The target is MarR from the Methanobacteriaceae, a member of a family of DNA-binding regulatory proteins. The site is largely helical, with aromatic and aliphatic side chains lying beside polar and basic ones and short stretches of loop.

Target sequence: MENNFYKWLESPEEMTGILFWKITYLWQREINKNLKDVDLTHSHFALLSGVAWLEKQGDPITQIKLANFTQTNAMVTSKIIRTLEGKGFIGRTSEGKDSRAKYLYITPKGSTTLNKALIIVENTNKEFFKVLGHEKKQFDKNLLNILYSNYDKGE

Starting sequence of the 80-residue minibinder: MKVSDEEFDEFIEEHGEQASFLFDFLRSLGFTDDQILVIMREVAERFKAESSGSEDGADASFLLLKLVIDVAKEFRRRLQ

The two are predicted to dock like this:
């Protein structure tokens, strides 16, 4: 069992998936480190950004809609929403067609924090990927190709 | 060794991308929501205990994956 696991980790066929796992972990750690200045983790930033974006679209934001939009597990989404509420970055309302439904919105504090976080994340990403140099454009194109092959986001 | 609810939430939120994937992975293996929470809480406890003093992110990412596999297997054996 353990020997098979380590052999799998060294397999050329699995290299890309293993590298995604490793790079995602390191990238998230770097984002988390730099976002401490604004009291966020990367996962907080991702969902807060999702609330802001969906609010701009004008539709009521349910917890399920946010989870789907951010491609985040529903249970993880629930935990993060609770934390963002506790920090005062988002709020809930019972306004809407279904009185049992709670709709999310970004607060003024949340919006101010998000704007600061966007700068931090942009700078962190620039530094994290700078090793690619002139290859960065092609790297992004390859990622977009993979993304659109697996999701229909281009409505 | 035991983690509080707050510590568990912090673990999930610090590892949001991994946690999101791992919750979905465990569901694909047939575990219920309650079982996933039990498994992931044990993972958080072991991860905290085994990663203390280590700053190597690459090793930590493998430790997380290994712990999920190990704990899920142990949990399934106890169900049989």
């Amino acid at each position: 069992m353990e020997n098979n696991f380590y052999k799998w980790l060294e397999s050329p066929e699995e290299m890309t998936g293993i590298l995604f796992w490793k790079i995602t972990y390191l990238w998230q750690r770097e984002i988390n480190k730099n976002l401490k200045d604004v009291d966020l983790t990367h996962s907080h930033f991702a969902l807060l950004s999702g609330v802001a974006w969906l609010e701009k679209q004008g539709d009521p934001i349910t917890q399920i809609k946010l989870a789907n939009f951010t491609q985040t597990n529903a249970m993880v989404t629930s935990k993060i929403i609770r934390t963002l509420e506790g920090k005062g970055f988002i709020g809930r309302t019972s306004e809407g067609k279904d009185s049992r439904a709670k709709y999310l919105y970004i607060t003024p504090k949340g919006s101010t924090t998000l704007n600061k976080a966007l700068i931090i994340v942009e700078n962190t990403n620039k530094e994290f990927f700078k090793v690619l140099g002139h290859e960065k454009k092609q790297f992004d194109k390859n990622l977009l190709n993979i993304l659109y092959s697996n999701y229909d986001k281009g409505e | 060794m035991k983690v509080s609810d707050e510590e568990f939430d912090e673990f999930i939120e610090e590892h949001g991308e991994q946690a999101s994937f791992l919750f979905d992975f465990l569901r694909s293996l047939g575990f219920t929501d309650d079982q996933i929470l039990v498994i992931m809480r044990e993972v958080a406890e072991r991860f905290k205990a085994e990663s203390s003093g280590s700053e190597d992110g690459a090793d930590a990412s493998f430790l997380l994956l290994k712990l999920v596999i190990d704990v899920a297997k142990e949990f399934r054996r106890r169900l049989q």

All structures and binding changes here are computed, and none is measured in the laboratory. Each mutant is made from the working design, the best so far, and compared with it. Substitutions are always in the binder, and the residues they contact are the target's.

The first mutant is D33Y+E55I. Binder D33 rests against target M75, while E55, in a loop, only grazes R29. Predicted affinity diminishes relative to the working design, which is kept. The new side chains reach the same partners, and binder E14 loses a hydrogen bond to N32. The added hydrophobic surface apparently finds nothing more to cover.

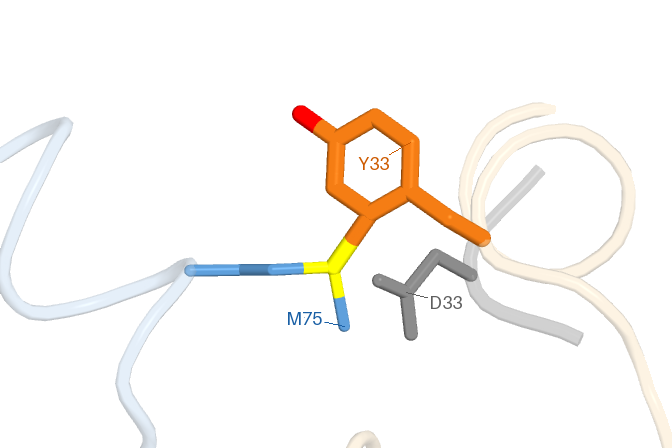
D33Y beside target M75, with the old side chain gray, the new one orange and target residues blue. Here and below, any dashes link polar atoms that lie close in one sampled model; the discussion ignores those that don't recur across predictions.

In A60G+F62Q, the alanine lies on target Y25 and the phenylalanine on L9, I18 and K22. The pair is predicted to leave binding about unchanged and is not adopted. G60 hardly reaches Y25, Q62 keeps only K22, and hydrogen bonds from binder E14 and H15 disappear. The contacts do not explain why these losses cost so little.

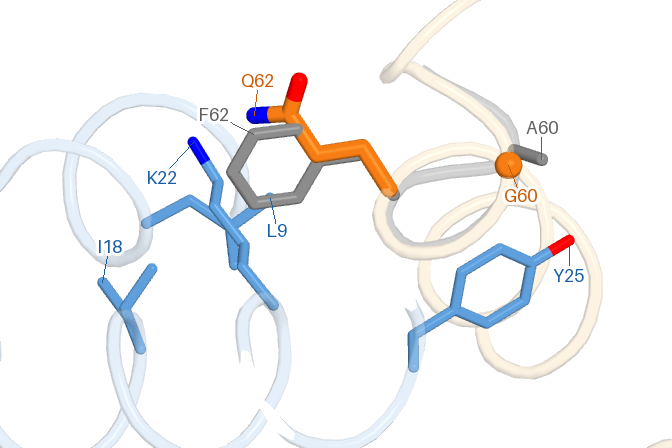
F62Q and A60G with target L9, I18, K22 and Y25.

F23Y+A60P+F62L changes the same two positions along with binder F23, which sits against N73, M75 and V76. Swapping these in is expected to give a stronger binder, and this becomes the working design. Y23 and P60 keep their predecessors' partners, L62 retains L9 and K22, and binder K66 gains contact with F5. Proline may steady the start of helix 4, but the credit cannot be divided among the three.

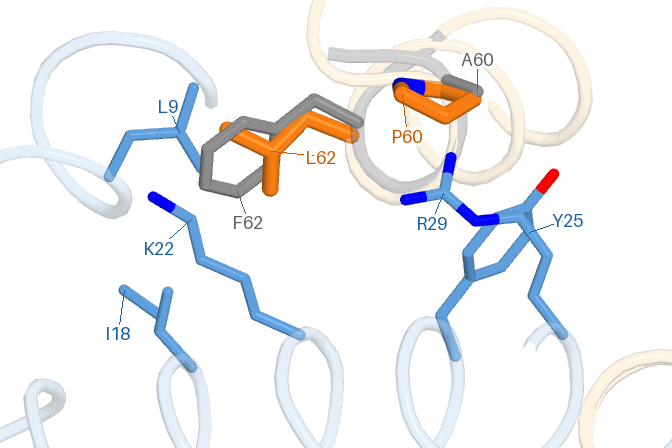
F62L and A60P with target L9, I18, K22, Y25 and R29.

L65V+D70Y alters a leucine that touches target F5 and W21 and an aspartate with no lasting contact. Affinity probably sinks below that of the working design. V65 still meets both rings, Y70 finds no partner, and contacts shift along helix 4, with binder K66 leaving F5. Valine, shorter and less suited to a helix, may seat this segment less well.

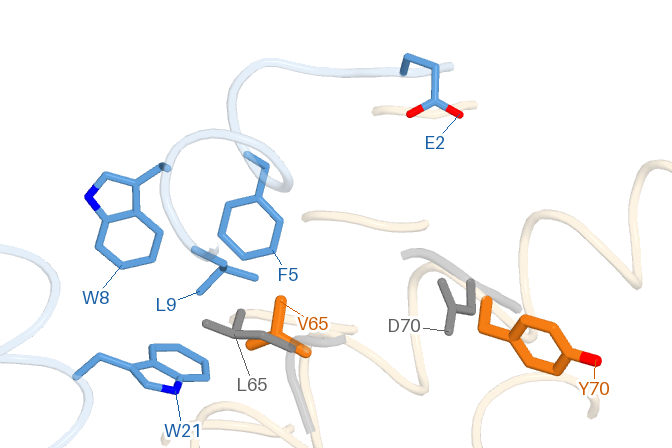
L65V and D70Y with target E2, F5, W8, L9 and W21.

In S20R+F47L, the serine touches target T72 and hydrogen-bonds to the backbone of N73, while the phenylalanine skims Y25. Predicted affinity falls sharply. The model cannot place this mutant reliably, so its contacts are unknown. Arginine may be too long for a position so close to the target's loop, though F47L could also disturb the binder's fold.

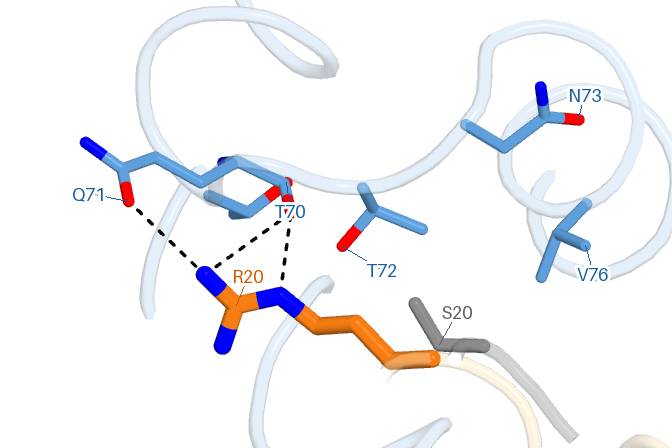
S20R with target T70, Q71, T72, N73 and V76.

G16R+S20L+S61Y replaces that serine again, together with G16, which lies near Q28, S43 and V76, and S61, which has a backbone hydrogen bond to W21 and leans on Y25. The result is predicted to be a far poorer binder. No trustworthy complex emerges. Each substitution puts a large side chain where a small one approaches the target, so crowding is a plausible cause.

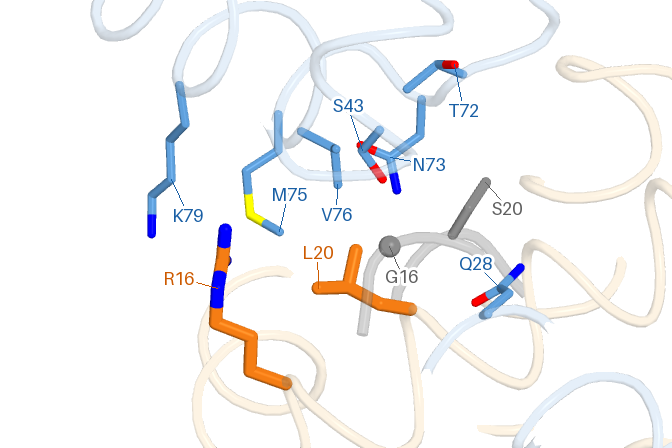
S20L and G16R with target Q28, S43, T72, N73 and V76.

Next is F47M+P60M+K73E. Binder F47 brushes Y25, P60 lies against it, and K73 has no regular partner. Introducing these is expected to weaken binding. The methionines reproduce the old contacts, E73 reaches M1, and binder L64 meets W21. Since contacts are added, the cause may lie elsewhere, perhaps in losing the proline's rigidity.

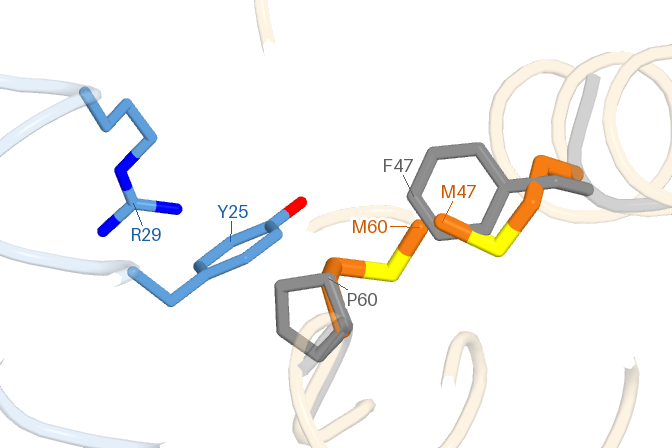
P60M and F47M with target Y25 and R29.

In E17I+F47V+K66P, the glutamate lies along target T24, Q28 and H42, the phenylalanine is at the edge of Y25, and the lysine touches F5 and Y6. Affinity probably drops far below the working design's. I17 keeps the old partners and adds W27, but V47 and P66 lose touch with the target. Proline inside helix 4 is a natural suspect, because it interrupts the backbone hydrogen bonding of a helix.

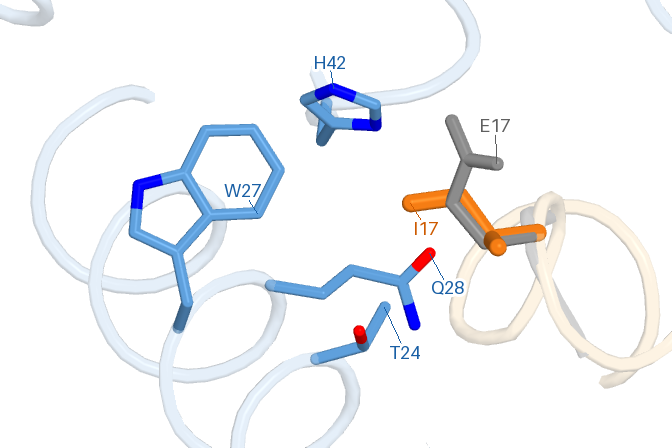
E17I with target T24, W27, Q28 and H42.

D59W+L65I replaces a loop aspartate that forms a salt bridge with target K22, and the leucine against F5 and W21. Computed affinity is greatly diminished, and the binder's placement becomes uncertain. Tryptophan cannot supply the charge pair, and isoleucine, like valine, branches next to the backbone and may fit the aromatic patch poorly. Either could be responsible.

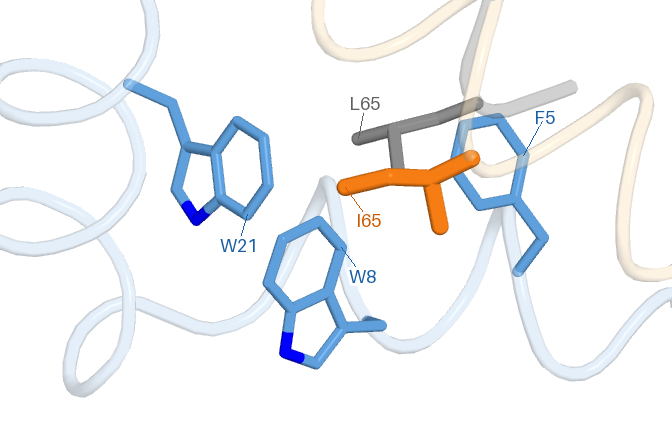
L65I with target F5, W8 and W21.

S20G+L64K+K73E changes the serine bonded to target N73, a leucine just within reach of W21, and the unpartnered lysine. It is predicted to make a much poorer binder, with no dependable arrangement on the target. Glycine removes the serine's hydroxyl and loosens helix 2, while lysine puts a charge in a hydrophobic position that may support the fold.

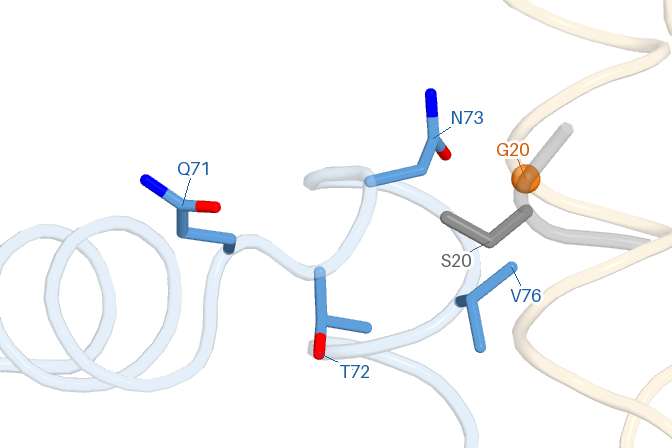
S20G with target Q71, T72, N73 and V76.

In E13R+D59F+I69F, binder E13 hydrogen-bonds through its backbone to T41 and S43 and through its side chain to H44 and T83. D59 pairs with K22, and I69 touches F5. These substitutions are expected to weaken binding severely. The modelled complex is too uncertain to read, but the K22 charge pair is again removed, and arginine may be both too large and unwelcome near target K79.

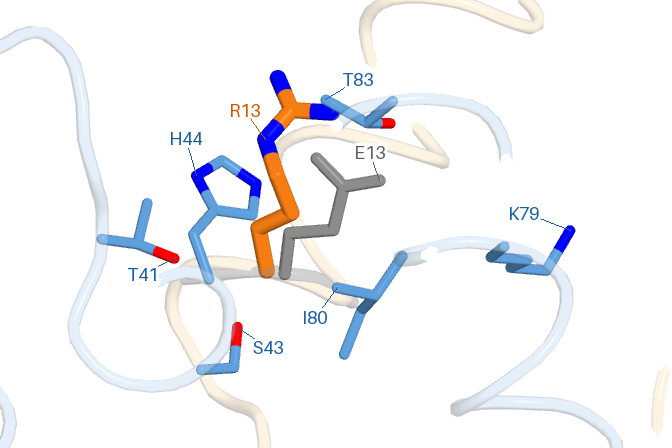
E13R, laid onto the earlier design's pose, with target T41, S43, H44, K79, I80 and T83.

E13A+L37D changes the same glutamate and a leucine resting on target M75. Affinity probably rises, and this mutant becomes the working design. A13 gives up the side-chain hydrogen bonds but keeps the backbone ones and still touches H44. D37 forms a salt bridge with K79, binder D9 moves from K79 to R82 and touches T83, and binder G16 gains a backbone hydrogen bond to S43. The pair may allow a closer fit while giving each basic residue its own acid, though neither substitution is tested alone.

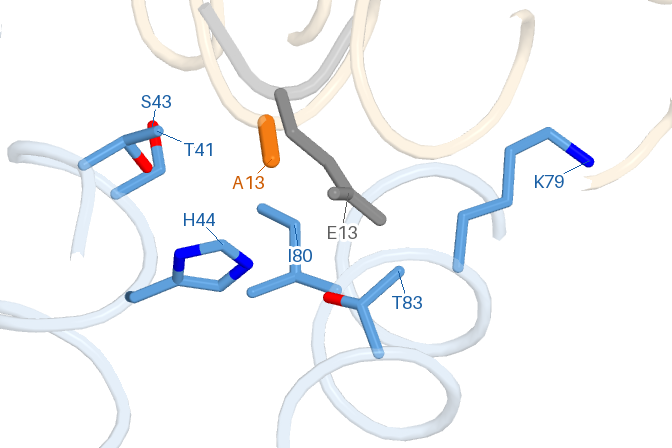
E13A with target T41, S43, H44, K79, I80 and T83.

E17D+Q18K+D24G falls within helix 2. Binder E17 lies along T24, Q28 and H42, Q18 touches W21 and Y25 and hydrogen-bonds to Q28, and D24 hydrogen-bonds to N73. Predicted affinity falls steeply. D17 scarcely reaches the target, K18 bonds to T24 instead of Q28, and G24 loses the bond to N73. Binder E14 also loses its backbone bond to Q28, suggesting that the network around that glutamine has come loose.

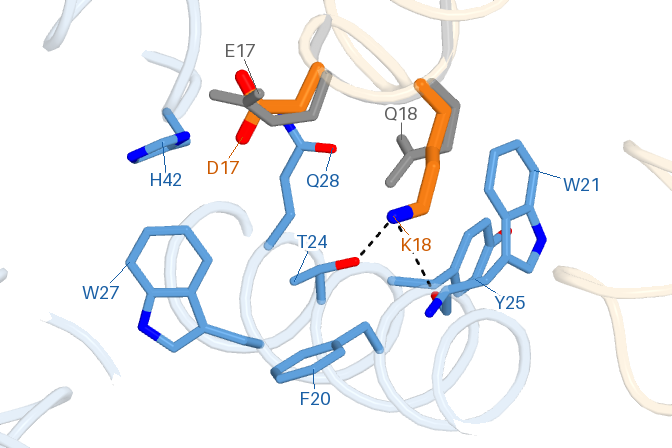
Q18K and E17D with target W21, T24, Y25, Q28 and H42.

Q18I+Y23F replaces that glutamine again, along with the tyrosine that now touches N73, M75, V76 and K79. It is predicted to leave a far poorer binder. I18 meets W21 and T24 but cannot hydrogen-bond to Q28, and binder E14 and G16 lose their backbone bonds to it too. F23 no longer reaches K79, which binder R41 approaches with a like charge. The disruption around Q28 is a likely cause, although the tyrosine's hydroxyl may matter as well.

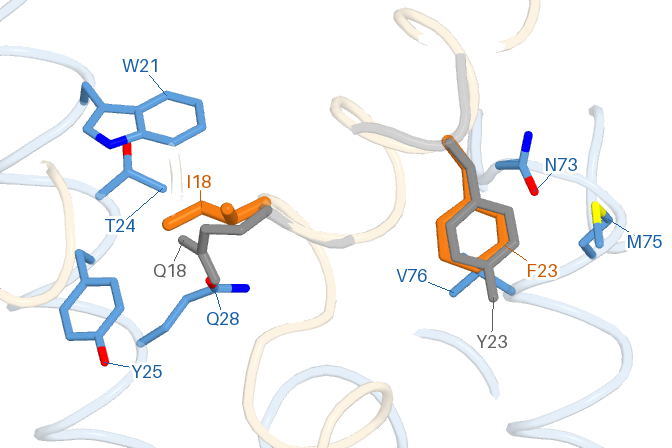
Y23F and Q18I with target W21, T24, Y25, Q28, N73, M75 and V76.

In D33N+R41K+A58L, only the aspartate has a steady contact, with target M75. The three together are expected to give about equal binding, so the working design stands. N33 stays on M75, K41 remains unengaged, and L58 reaches F5. Position 33 seems not to need its charge, and the added hydrophobic contact brings no evident net benefit.

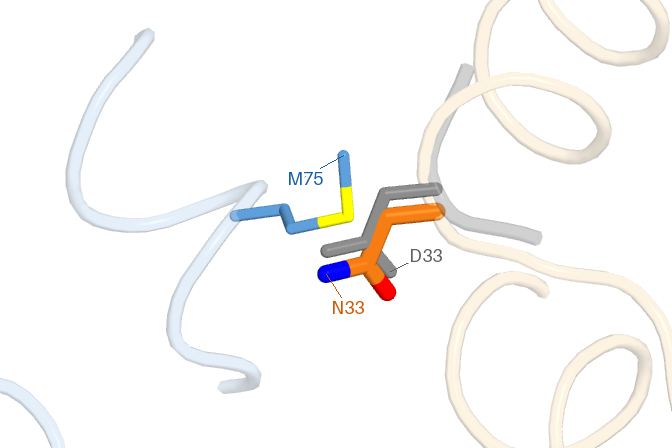
D33N beside target M75.

F8L+E17L replaces a phenylalanine against target K79 and the glutamate along T24, Q28 and H42. Affinity probably stays level. L8 largely withdraws from K79, while L17 keeps the glutamate's partners and its backbone bond to Q28 and adds W27. Position 17 thus appears to need reach more than charge.

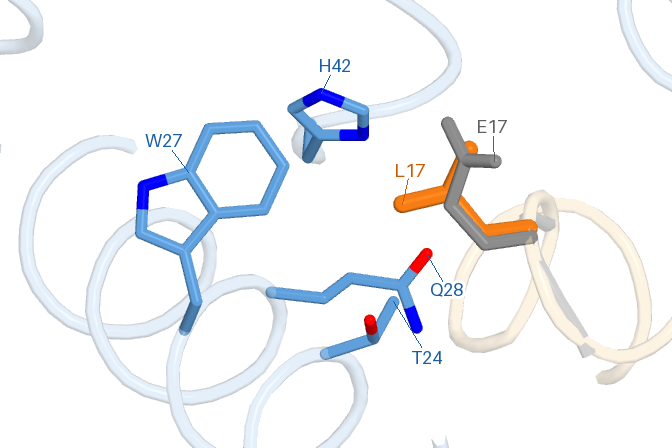
E17L with target T24, W27, Q28 and H42.

E17L+S20N combines the same change with replacement of the serine bonded to the backbone of target N73. Predicted affinity is retained. L17 again reaches W27, and N20 hydrogen-bonds to the backbones of Q71 and N73 while touching T72. Unlike arginine, leucine or glycine, asparagine is a compact hydrogen-bonding side chain, which may be what this loop accepts.

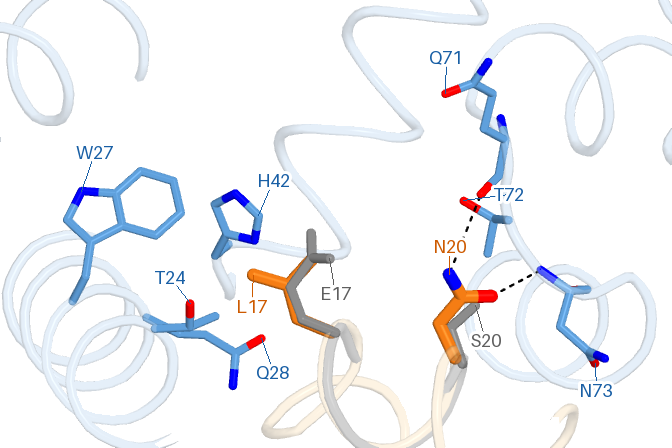
E17L and S20N with target T24, W27, Q28, H42, Q71, T72 and N73.

I12V+E17L+S61A adds to E17L changes at the isoleucine against V76 and K79 and the serine beside W21 and Y25. Binding is predicted to be essentially unchanged. V12 keeps both partners, L17 sits as before, and A61 preserves the backbone bond to W21 while also touching K22. That bond needs no hydroxyl, which probably explains why alanine serves.

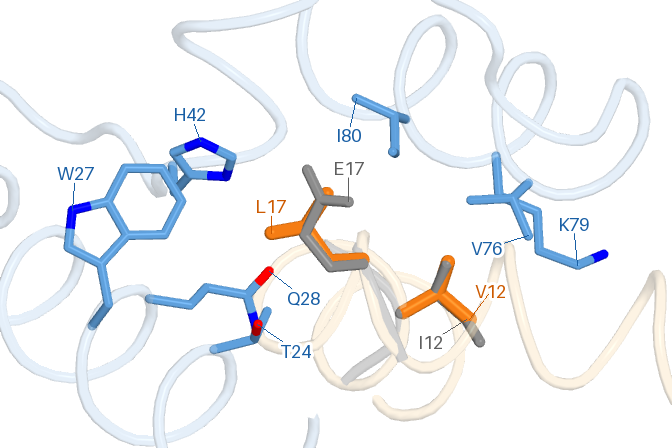
E17L and I12V with target T24, W27, Q28, H42, V76, K79 and I80.

D33N+S61A pairs changes at the aspartate on target M75 and the serine beside W21 and Y25. The mutant is expected to bind about as well as the working design, and is not adopted. Both positions keep their partners, A61 again touches K22, and binder K73 gains a salt bridge with E2. That peripheral charge pair apparently adds little.

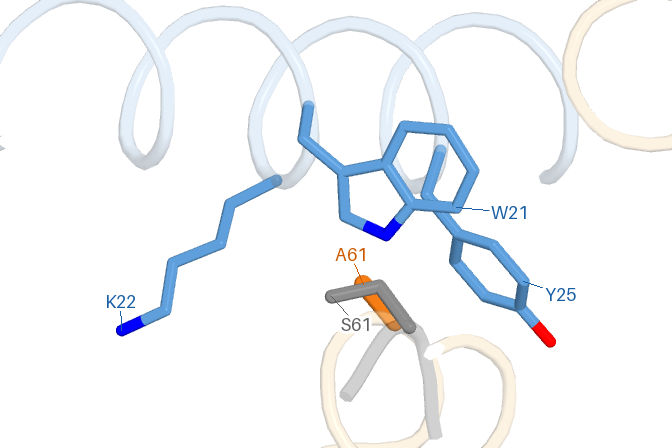
S61A with target W21, K22 and Y25.

The best design overall is the starting binder with E13A+F23Y+L37D+A60P+F62L. It is predicted to bind far better than the start, through a confidently modelled interface.

Final sequence: MKVSDEEFDEFIAEHGEQASFLYDFLRSLGFTDDQIDVIMREVAERFKAESSGSEDGADPSLLLLKLVIDVAKEFRRRLQ

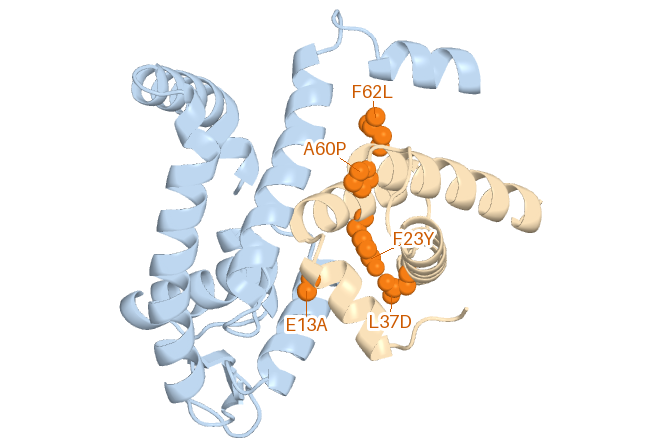
The final complex, with the target pale blue, the binder pale orange and side chains that differ from the start as orange spheres.

The predictions favor a binder whose turn between helices 1 and 2 lies close to the target, with the backbone of positions 13, 14, 16 and 17 hydrogen-bonding to target T41, S43, N32 and Q28. That means small residues at 13 and 16, glutamate or leucine at 17, and glutamine at 18 to bond with Q28. Along the target's N73 loop, they favor serine or asparagine at 20, aspartate at 24 and tyrosine at 23. Acids at 9, 37 and 59 complement target R82, K79 and K22.

On the hydrophobic side, binder F21, L22 and L65 cover target W21, while L62 and I69 meet L9 and F5. Proline at 60 and serine or alanine at 61 suit target Y25. The changes to avoid are bulk at close approaches, valine or isoleucine at 65, proline or glycine within the contacting helices, and loss of the Q28 hydrogen bonds or the K22 salt bridge. Because every mutant combines substitutions, these preferences are inferences from groups of changes.